The target is late endosomal/lysosomal adaptor and MAPK and MTOR activator 5, from Parachela.

Target sequence: MEAQLEKNIREVMNQPQVTGAMCIDRKGLCLTAKGNADSSAAGFLSEISKFANQIVSSDGDSPVVALEYSKSQILLKGGESVCTVIYKEKQQK

Starting minibinder: QRYRLDPALGKDSDGVRIRIESPKREYIFDLSPAQYDAFFANAKSGIRSVRIDTDRDNRITVDFADGNRVIFALVMRDGRYYAKAVRVAQ

Predicted structure:
């Protein structure tokens, strides 16, 4: 799991506009972090993911959560064992 | 352990839009900096429950472990639920 997790994070970091990535376990602890991902925010981001899961609990799938700021965004996607967090810069059209 | 004020680290935070997307529904929360800080200060205690009523009251009610409650009024527009925080009922 750890080697595959590190490989997946490296691949995410290669995507356009991605500036950081991290994985958070079920308890809100940062498992790995790259780029400008802020591991000290792992507990906070875990609570947001928990809130989102409860909002859409009847849909059966984990939601995608976007925290959208003026120049950047943070994407959260819950998985079976980890929550994946992606930091991106916004593109101006 | 302390949280930072927000993941974007302060100076470029004019507020935040939180978008929650599932296969069936999309919820949009437009939070001012003060609303964001208040909601996530309560979230540090932990979320006890979230209740959604889109049939009668059109609201989301969040109960936190510390006993505080936040209510969002929902408006459906263009296939999305827009959520506006209302006063905490205690």
């Amino acid at each position: 799991m750890e080697a595959q997790l590190e490989k997946n994070i490296r691949e995410v970091m290669n995507q356009p506009q991605v500036t950081g990535a991290m994985c958070i376990d079920r308890k809100g602890l940062c498992l790995t972090a790259k780029g400008n991902a802020d591991s000290s925010a792992a507990g906070f981001l875990s609570e947001i993911s928990k809130f989102a899961n409860q909002i859409v609990s009847s849909d059966g799938d984990s939601p995608v959560v976007a925290l959208e700021y003026s120049k950047s965004q943070i994407l959260l996607k819950g998985g079976e064992s980890v929550c994946t967090v992606i930091y991106k810069e916004k593109q101006q059209k | 352990q302390r949280y930072r004020l927000d993941p974007a680290l302060g100076k470029d935070s004019d507020g935040v839009r939180i978008r929650i997307e599932s296969p069936k529904r999309e919820y949009i929360f437009d939070l001012s900096p003060a609303q964001y800080d208040a909601f996530f200060a309560n979230a540090k205690s932990g979320i006890r429950s979230v209740r959604i009523d889109t049939d009668r009251d059109n609201r989301i009610t969040v109960d936190f472990a510390d006993g505080n409650r936040v209510i969002f009024a929902l408006v459906m527009r263009d296939g999305r639920y827009y959520a506006k925080a209302v006063r905490v009922a205690q």

All structures and binding effects here come from computer prediction, not from laboratory experiments.

The starting binder is the first parent, the design to beat. Val16 to Ala and Arg17 to Glu alter its first strand, where Val16 touches target Leu67 and Tyr69 and Arg17 pairs backbones with target Glu68. Leu9 to Ile and Lys24 to Tyr alter loops, where only Lys24 has a steady partner, target Asp59. Is this design predicted to bind more strongly or more weakly?

Far more weakly. The model cannot place it reliably on the target. Repulsion between Glu17 and target Glu68 may contribute, but no edit is isolated.

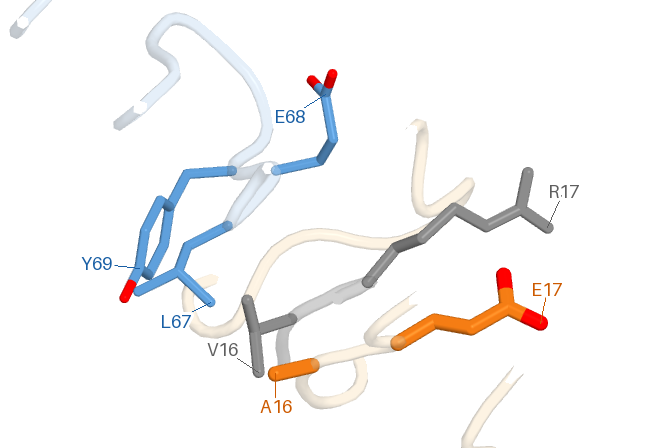
Arg17 to Glu and Val16 to Ala near target Leu67, Glu68 and Tyr69, with old side chains gray, new ones orange and target residues blue. These views use one predicted model apiece and draw its polar contacts as dashes; only those that persist from model to model count as bonds in the text.

Imagine the parent with Asp14 to Arg, Arg17 to Tyr, Glu21 to Asp and Phe39 to Tyr. Asp14 has no steady contact, Arg17 and Glu21 pair backbones with target Glu68 and Val64, and helical Phe39 touches target Phe51. How does predicted affinity compare?

It is much lower. The backbone pairing survives and Tyr17 rests against Glu68, but Tyr39 leaves Phe51, and binder Ser22 no longer packs against target Asp59. The cause could lie with any of the edits.

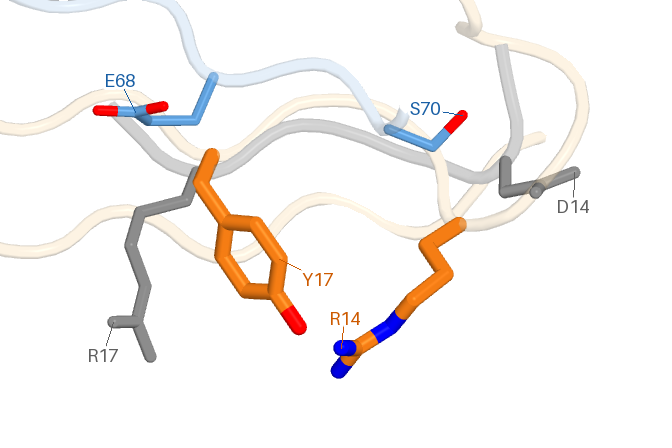
Arg17 to Tyr and Asp14 to Arg, with target Glu68 and Ser70.

Take Asp6 to Leu, Pro7 to Gly, Tyr27 to Phe and Ile52 to Val. Asp6 touches target Tyr69, Pro7 has no steady partner, Tyr27 covers target Ile55 and Val56, and Ile52 grazes Ile55. Is the target predicted to be held less tightly?

No, about equally tightly, so the parent stays. Leu6 only brushes Tyr69, Val52 meets Ile55, and Phe27 keeps both partners, suggesting that this nonpolar patch needs no hydroxyl.

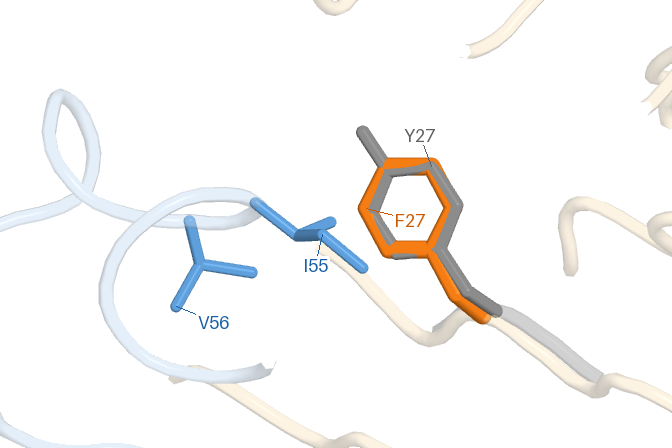
Tyr27 to Phe beside target Ile55 and Val56.

Phe40, in the binder's first helix, lies against target Phe44 and Ile48. Does Phe40 to Tyr give a stronger predicted binder?

Yes, and this design becomes the parent. Tyr40 keeps Phe44 but leaves Ile48, while binder Val16 loses target Leu67. The contacts do not explain the gain.

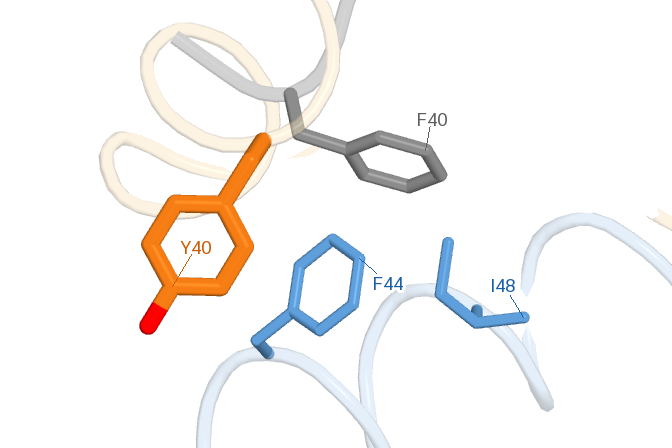
Phe40 to Tyr beside target Phe44 and Ile48.

On the same helix, Ala43 touches target Phe44. Does Ala43 to Tyr strengthen or weaken predicted binding?

It weakens it greatly. Tyr43 reaches target Glu47 as well as Phe44, and target Leu67 trades binder Ile18 for Val16. The rigid ring probably fits badly between the helices and shifts the binder.

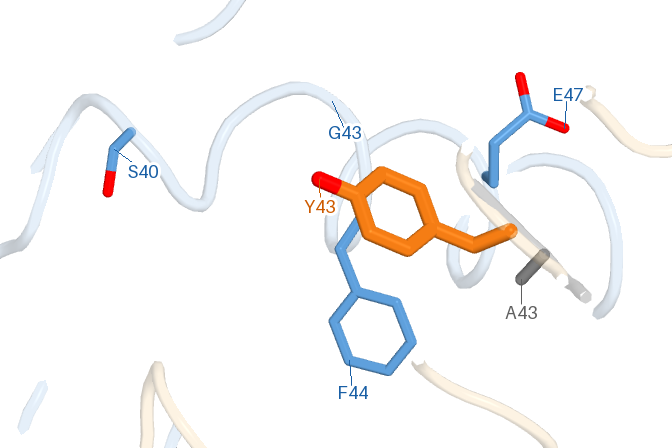
Ala43 to Tyr among target Ser40, Gly43, Phe44 and Glu47.

Picture Val16 to Pro, Arg17 to Asn, Pro23 to Ala and Lys24 to Tyr. In the parent, Val16 touches target Tyr69, Arg17 both pairs with and leans on target Glu68, Pro23 has no steady contact, and Lys24 touches target Asp59. What happens to predicted affinity?

It falls. Ala23 gains a backbone hydrogen bond to target Asp61, but Asn17 keeps only the backbone pairing, and binder Ile20 loses target Pro63. Proline may distort the strand, and removing positive charges near acidic residues may also cost something.

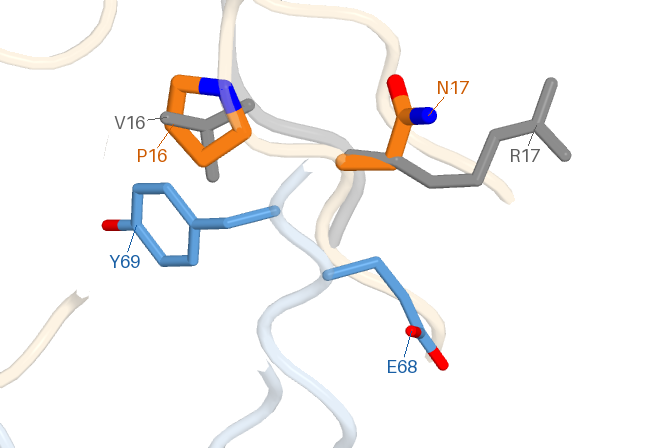
Arg17 to Asn and Val16 to Pro beside target Glu68 and Tyr69.

Consider Val16 to Leu, Arg17 to Lys, Glu21 to Tyr and Val62 to Ile. The old residues meet target Tyr69, Glu68, Val64 and Phe51, respectively. Does the predicted grip loosen?

Yes. Leu16 spreads over target Leu67, Glu68 and Tyr69, and Tyr21 rests on Val64, but Lys17 no longer leans on Glu68. Binder Ile20, Tyr36 and Phe39 lose target Pro63, Phe44 and Phe51, respectively, so added bulk may unsettle the wider fit.

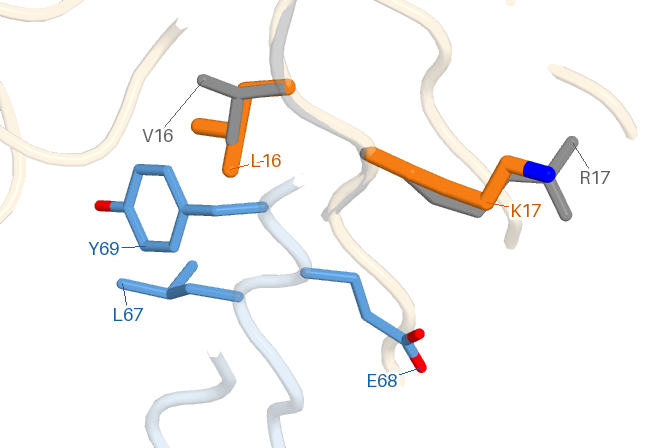
Arg17 to Lys and Val16 to Leu beside target Leu67, Glu68 and Tyr69.

Arg19 pairs backbones with target Ala66 and forms a salt bridge with target Glu68. Is the Arg19 to Val design predicted to be stronger?

No, it is equivalent, and the parent stays. The salt bridge goes, as does binder Ile18's contact with target Leu67, but the pairing holds. Valine suits strands, which may offset the losses.

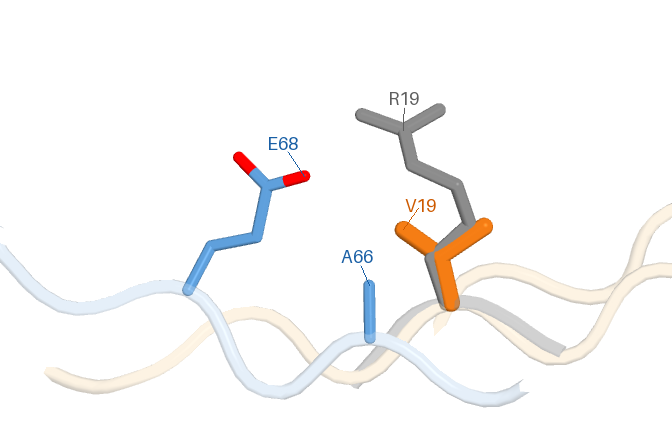
Arg19 to Val beside target Ala66 and Glu68.

The binder's loop residue Ile47 touches target Glu47 and Phe51, and its backbone hydrogen-bonds to that glutamate. Is the Ile47 to Leu design stronger or weaker in the prediction?

Neither, and it is not kept. Leu47 retains the hydrogen bond and Phe51, while its packing moves from Glu47 to target Lys50. Either nonpolar shape seems to serve.

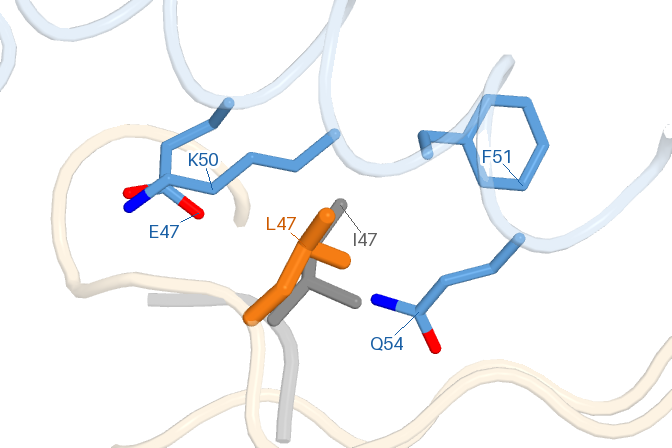
Ile47 to Leu among target Glu47, Lys50, Phe51 and Gln54.

Suppose the only edit is Arg17 to Gly, removing the side chain that lies along target Glu68. How does modelled affinity compare with the parent's?

It is lower. The backbone pairing remains, but the packing disappears. Glycine probably makes the strand floppier, and it leaves no positive charge to complement the glutamate.

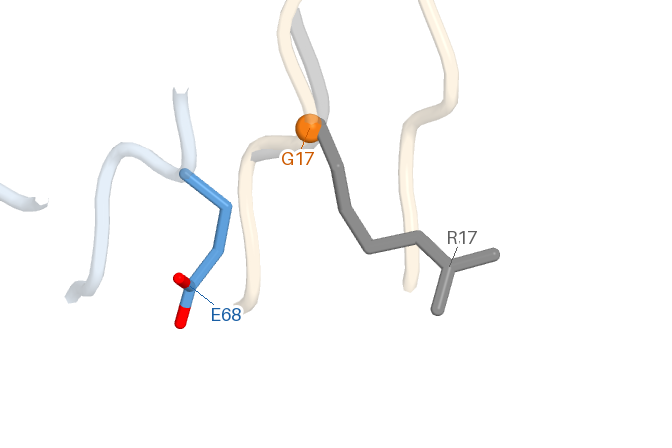
Arg17 to Gly beside target Glu68.

Gln1 to Asn and Tyr3 to Asn change loop residues without steady contacts. With them come Phe39 to Val and Ala43 to Met, where Phe39 touches target Ile48 and Phe51, and Ala43 touches target Phe44. Is the target predicted to be bound less tightly?

No, more tightly, and all these edits pass into the new parent. Val39 withdraws, while Met43 spans target Phe44, Glu47, Ile48 and Phe51. Binder Asp6 now touches target Tyr69 and hydrogen-bonds to Ser70. Flexible methionine plausibly fills the space Phe39 vacates, though no edit can be credited alone.

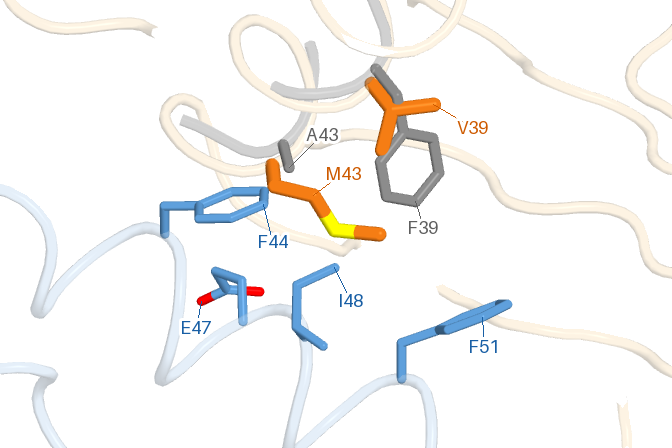
Ala43 to Met and Phe39 to Val near target Phe44, Glu47, Ile48 and Phe51.

Take Leu5 to Glu, Glu21 to Gln, Tyr36 to Phe and Lys44 to Leu. Leu5 nestles among target Ala41, Phe44, Tyr69 and Ile74, and Glu21 pairs with target Val64. Tyr36 touches Phe44 and hydrogen-bonds to Tyr69, while Lys44 grazes Phe44. Is predicted binding stronger?

No, it is comparable, and the parent stays. Glu5 leaves the pocket, and binder Asp6 loses target Tyr69 and Ser70. Phe36 and Leu44 both rest on Phe44, with Phe36 also reaching target Leu67, which may compensate.

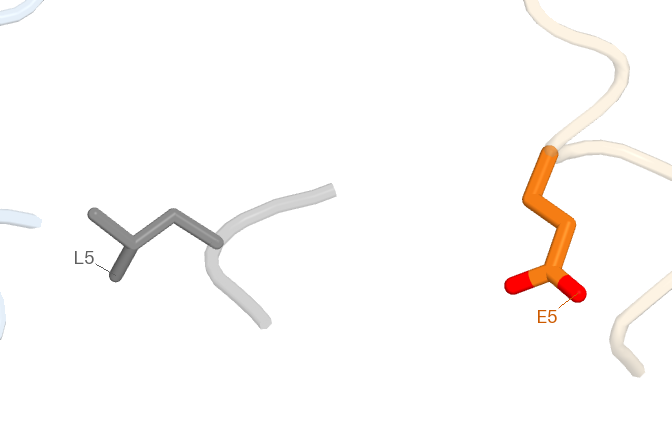
Leu5 to Glu, with the old binder overlaid on the new pose and no target residue near enough to draw.

Consider Leu5 to Met, Arg17 to Phe, Tyr40 to Trp and Met43 to Tyr. Leu5 occupies its pocket, Arg17 lies along target Glu68, Tyr40 touches target Phe44, and Met43 stretches from Phe44 to target Phe51. Is the design expected to be stronger or weaker?

Far weaker. Phe17 keeps Glu68 and Trp40 adds Phe51, but Met5 loses the pocket and Tyr43 contacts only target Glu47. Tyr43 is a likely contributor, given its earlier result alone.

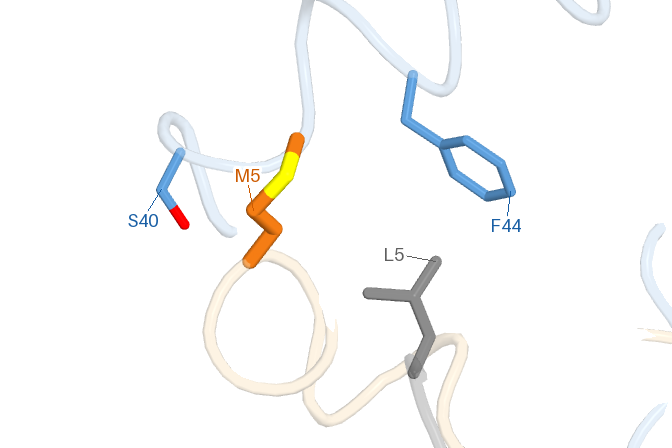
Leu5 to Met near target Ser40 and Phe44, with the old binder overlaid on the new pose.

Phe29, on the binder's second strand, covers target Phe51 and Ile55. How does predicted affinity change with Phe29 to Leu?

Hardly at all, so the parent stays. Leu29 keeps Phe51, but both it and binder Ile20 lose Ile55, while binder Val50 gains a backbone hydrogen bond to target Gln54. A smaller nonpolar side chain apparently suffices.

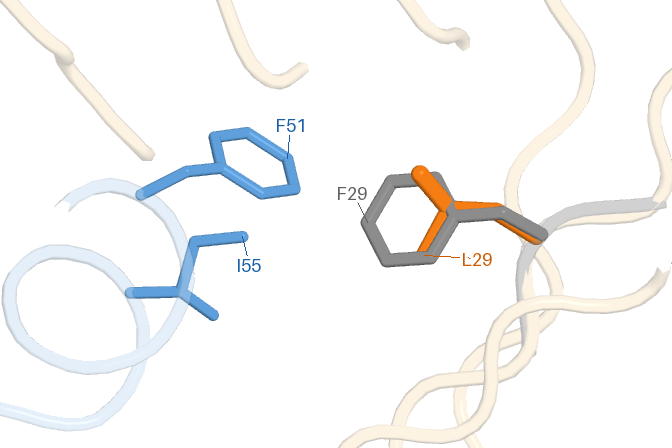
Phe29 to Leu beside target Phe51 and Ile55.

Asp6 touches target Tyr69 and hydrogen-bonds to target Ser70. Does Asp6 to Tyr loosen predicted binding?

No, it is about as tight, and the parent stays. Tyr6 finds no steady partner and binder Leu5 loses target Tyr69 and Ile74, but binder Asp12 bonds to the Ser70 backbone. This loop seems able to rearrange at little cost.

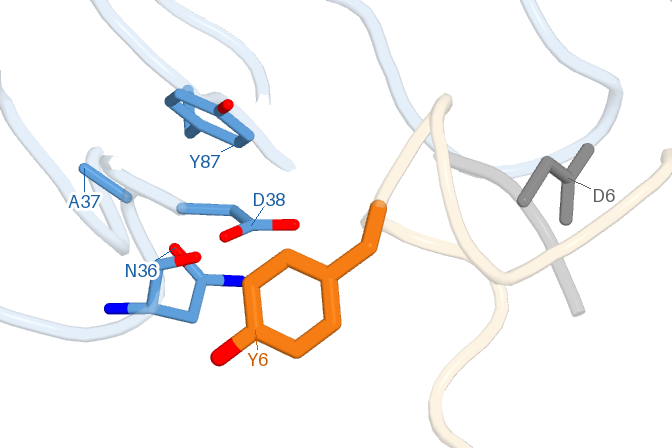
Asp6 to Tyr, with target Asn36, Ala37, Asp38 and Tyr87 and the old binder overlaid on the new pose.

Take Asp6 to Leu, Tyr40 to Phe, Ile52 to Val and Arg80 to Ala. Asp6 holds target Tyr69 and Ser70, Tyr40 touches target Phe44, Ile52 touches target Ile55, and Arg80 has no steady contact. Is this a stronger predicted binder?

No, a weaker one. Phe40 and Val52 keep their partners, but Leu6 disengages and binder Leu5 loses most of its pocket. Undoing Tyr40 is a plausible cause, since Leu6 and Val52 appeared earlier in a design that matched its parent.

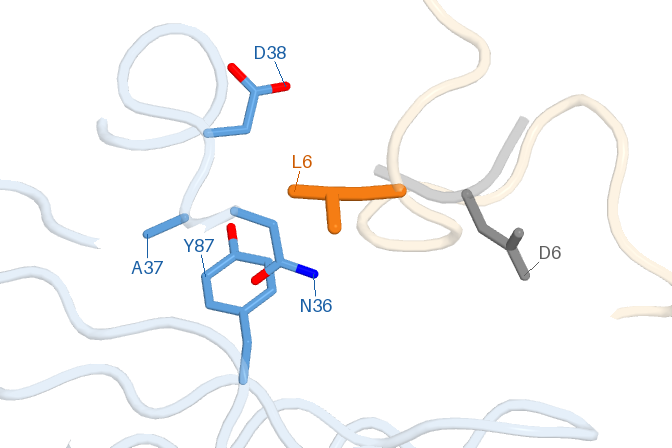
Asp6 to Leu, with target Asn36, Ala37, Asp38 and Tyr87 and the old binder overlaid on the new pose.

The best design carries Gln1 to Asn, Tyr3 to Asn, Phe39 to Val, Phe40 to Tyr and Ala43 to Met. It has a confidently modelled interface and is predicted to bind far better than the start.

Its sequence: NRNRLDPALGKDSDGVRIRIESPKREYIFDLSPAQYDAVYANMKSGIRSVRIDTDRDNRITVDFADGNRVIFALVMRDGRYYAKAVRVAQ

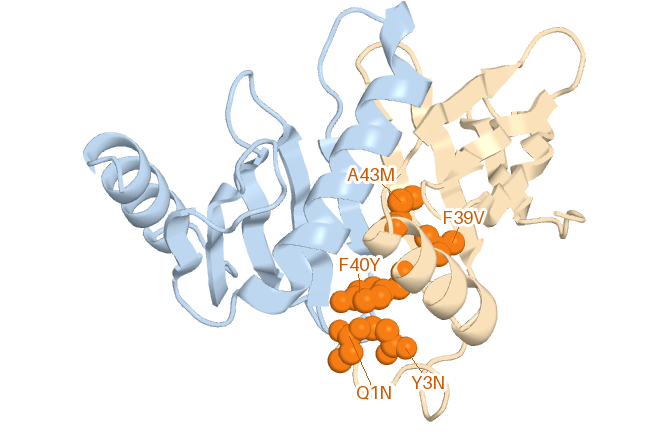
The final complex, with the target pale blue, the binder pale orange and side chains that differ from the start as orange spheres.

The predictions favor a binder whose first strand pairs with target Val64, Ala66 and Glu68. Arginine is preferred at binder position 17, since every design replacing it is predicted to be weaker, although only glycine is tested alone. They also favor nonpolar cover for target Phe44, Ile48, Phe51 and Ile55, supplied by binder Ile20, Tyr27, Phe29, Tyr40, Met43, Ile47 and their neighbors. Tyrosine beats phenylalanine at binder position 40, and Met43 does well alongside Val39. Leucine serves at binder positions 29 and 47, while Arg19's salt bridge and Asp6's hydrogen bonds look dispensable. The clearest things to avoid are glycine at binder position 17 and tyrosine at 43.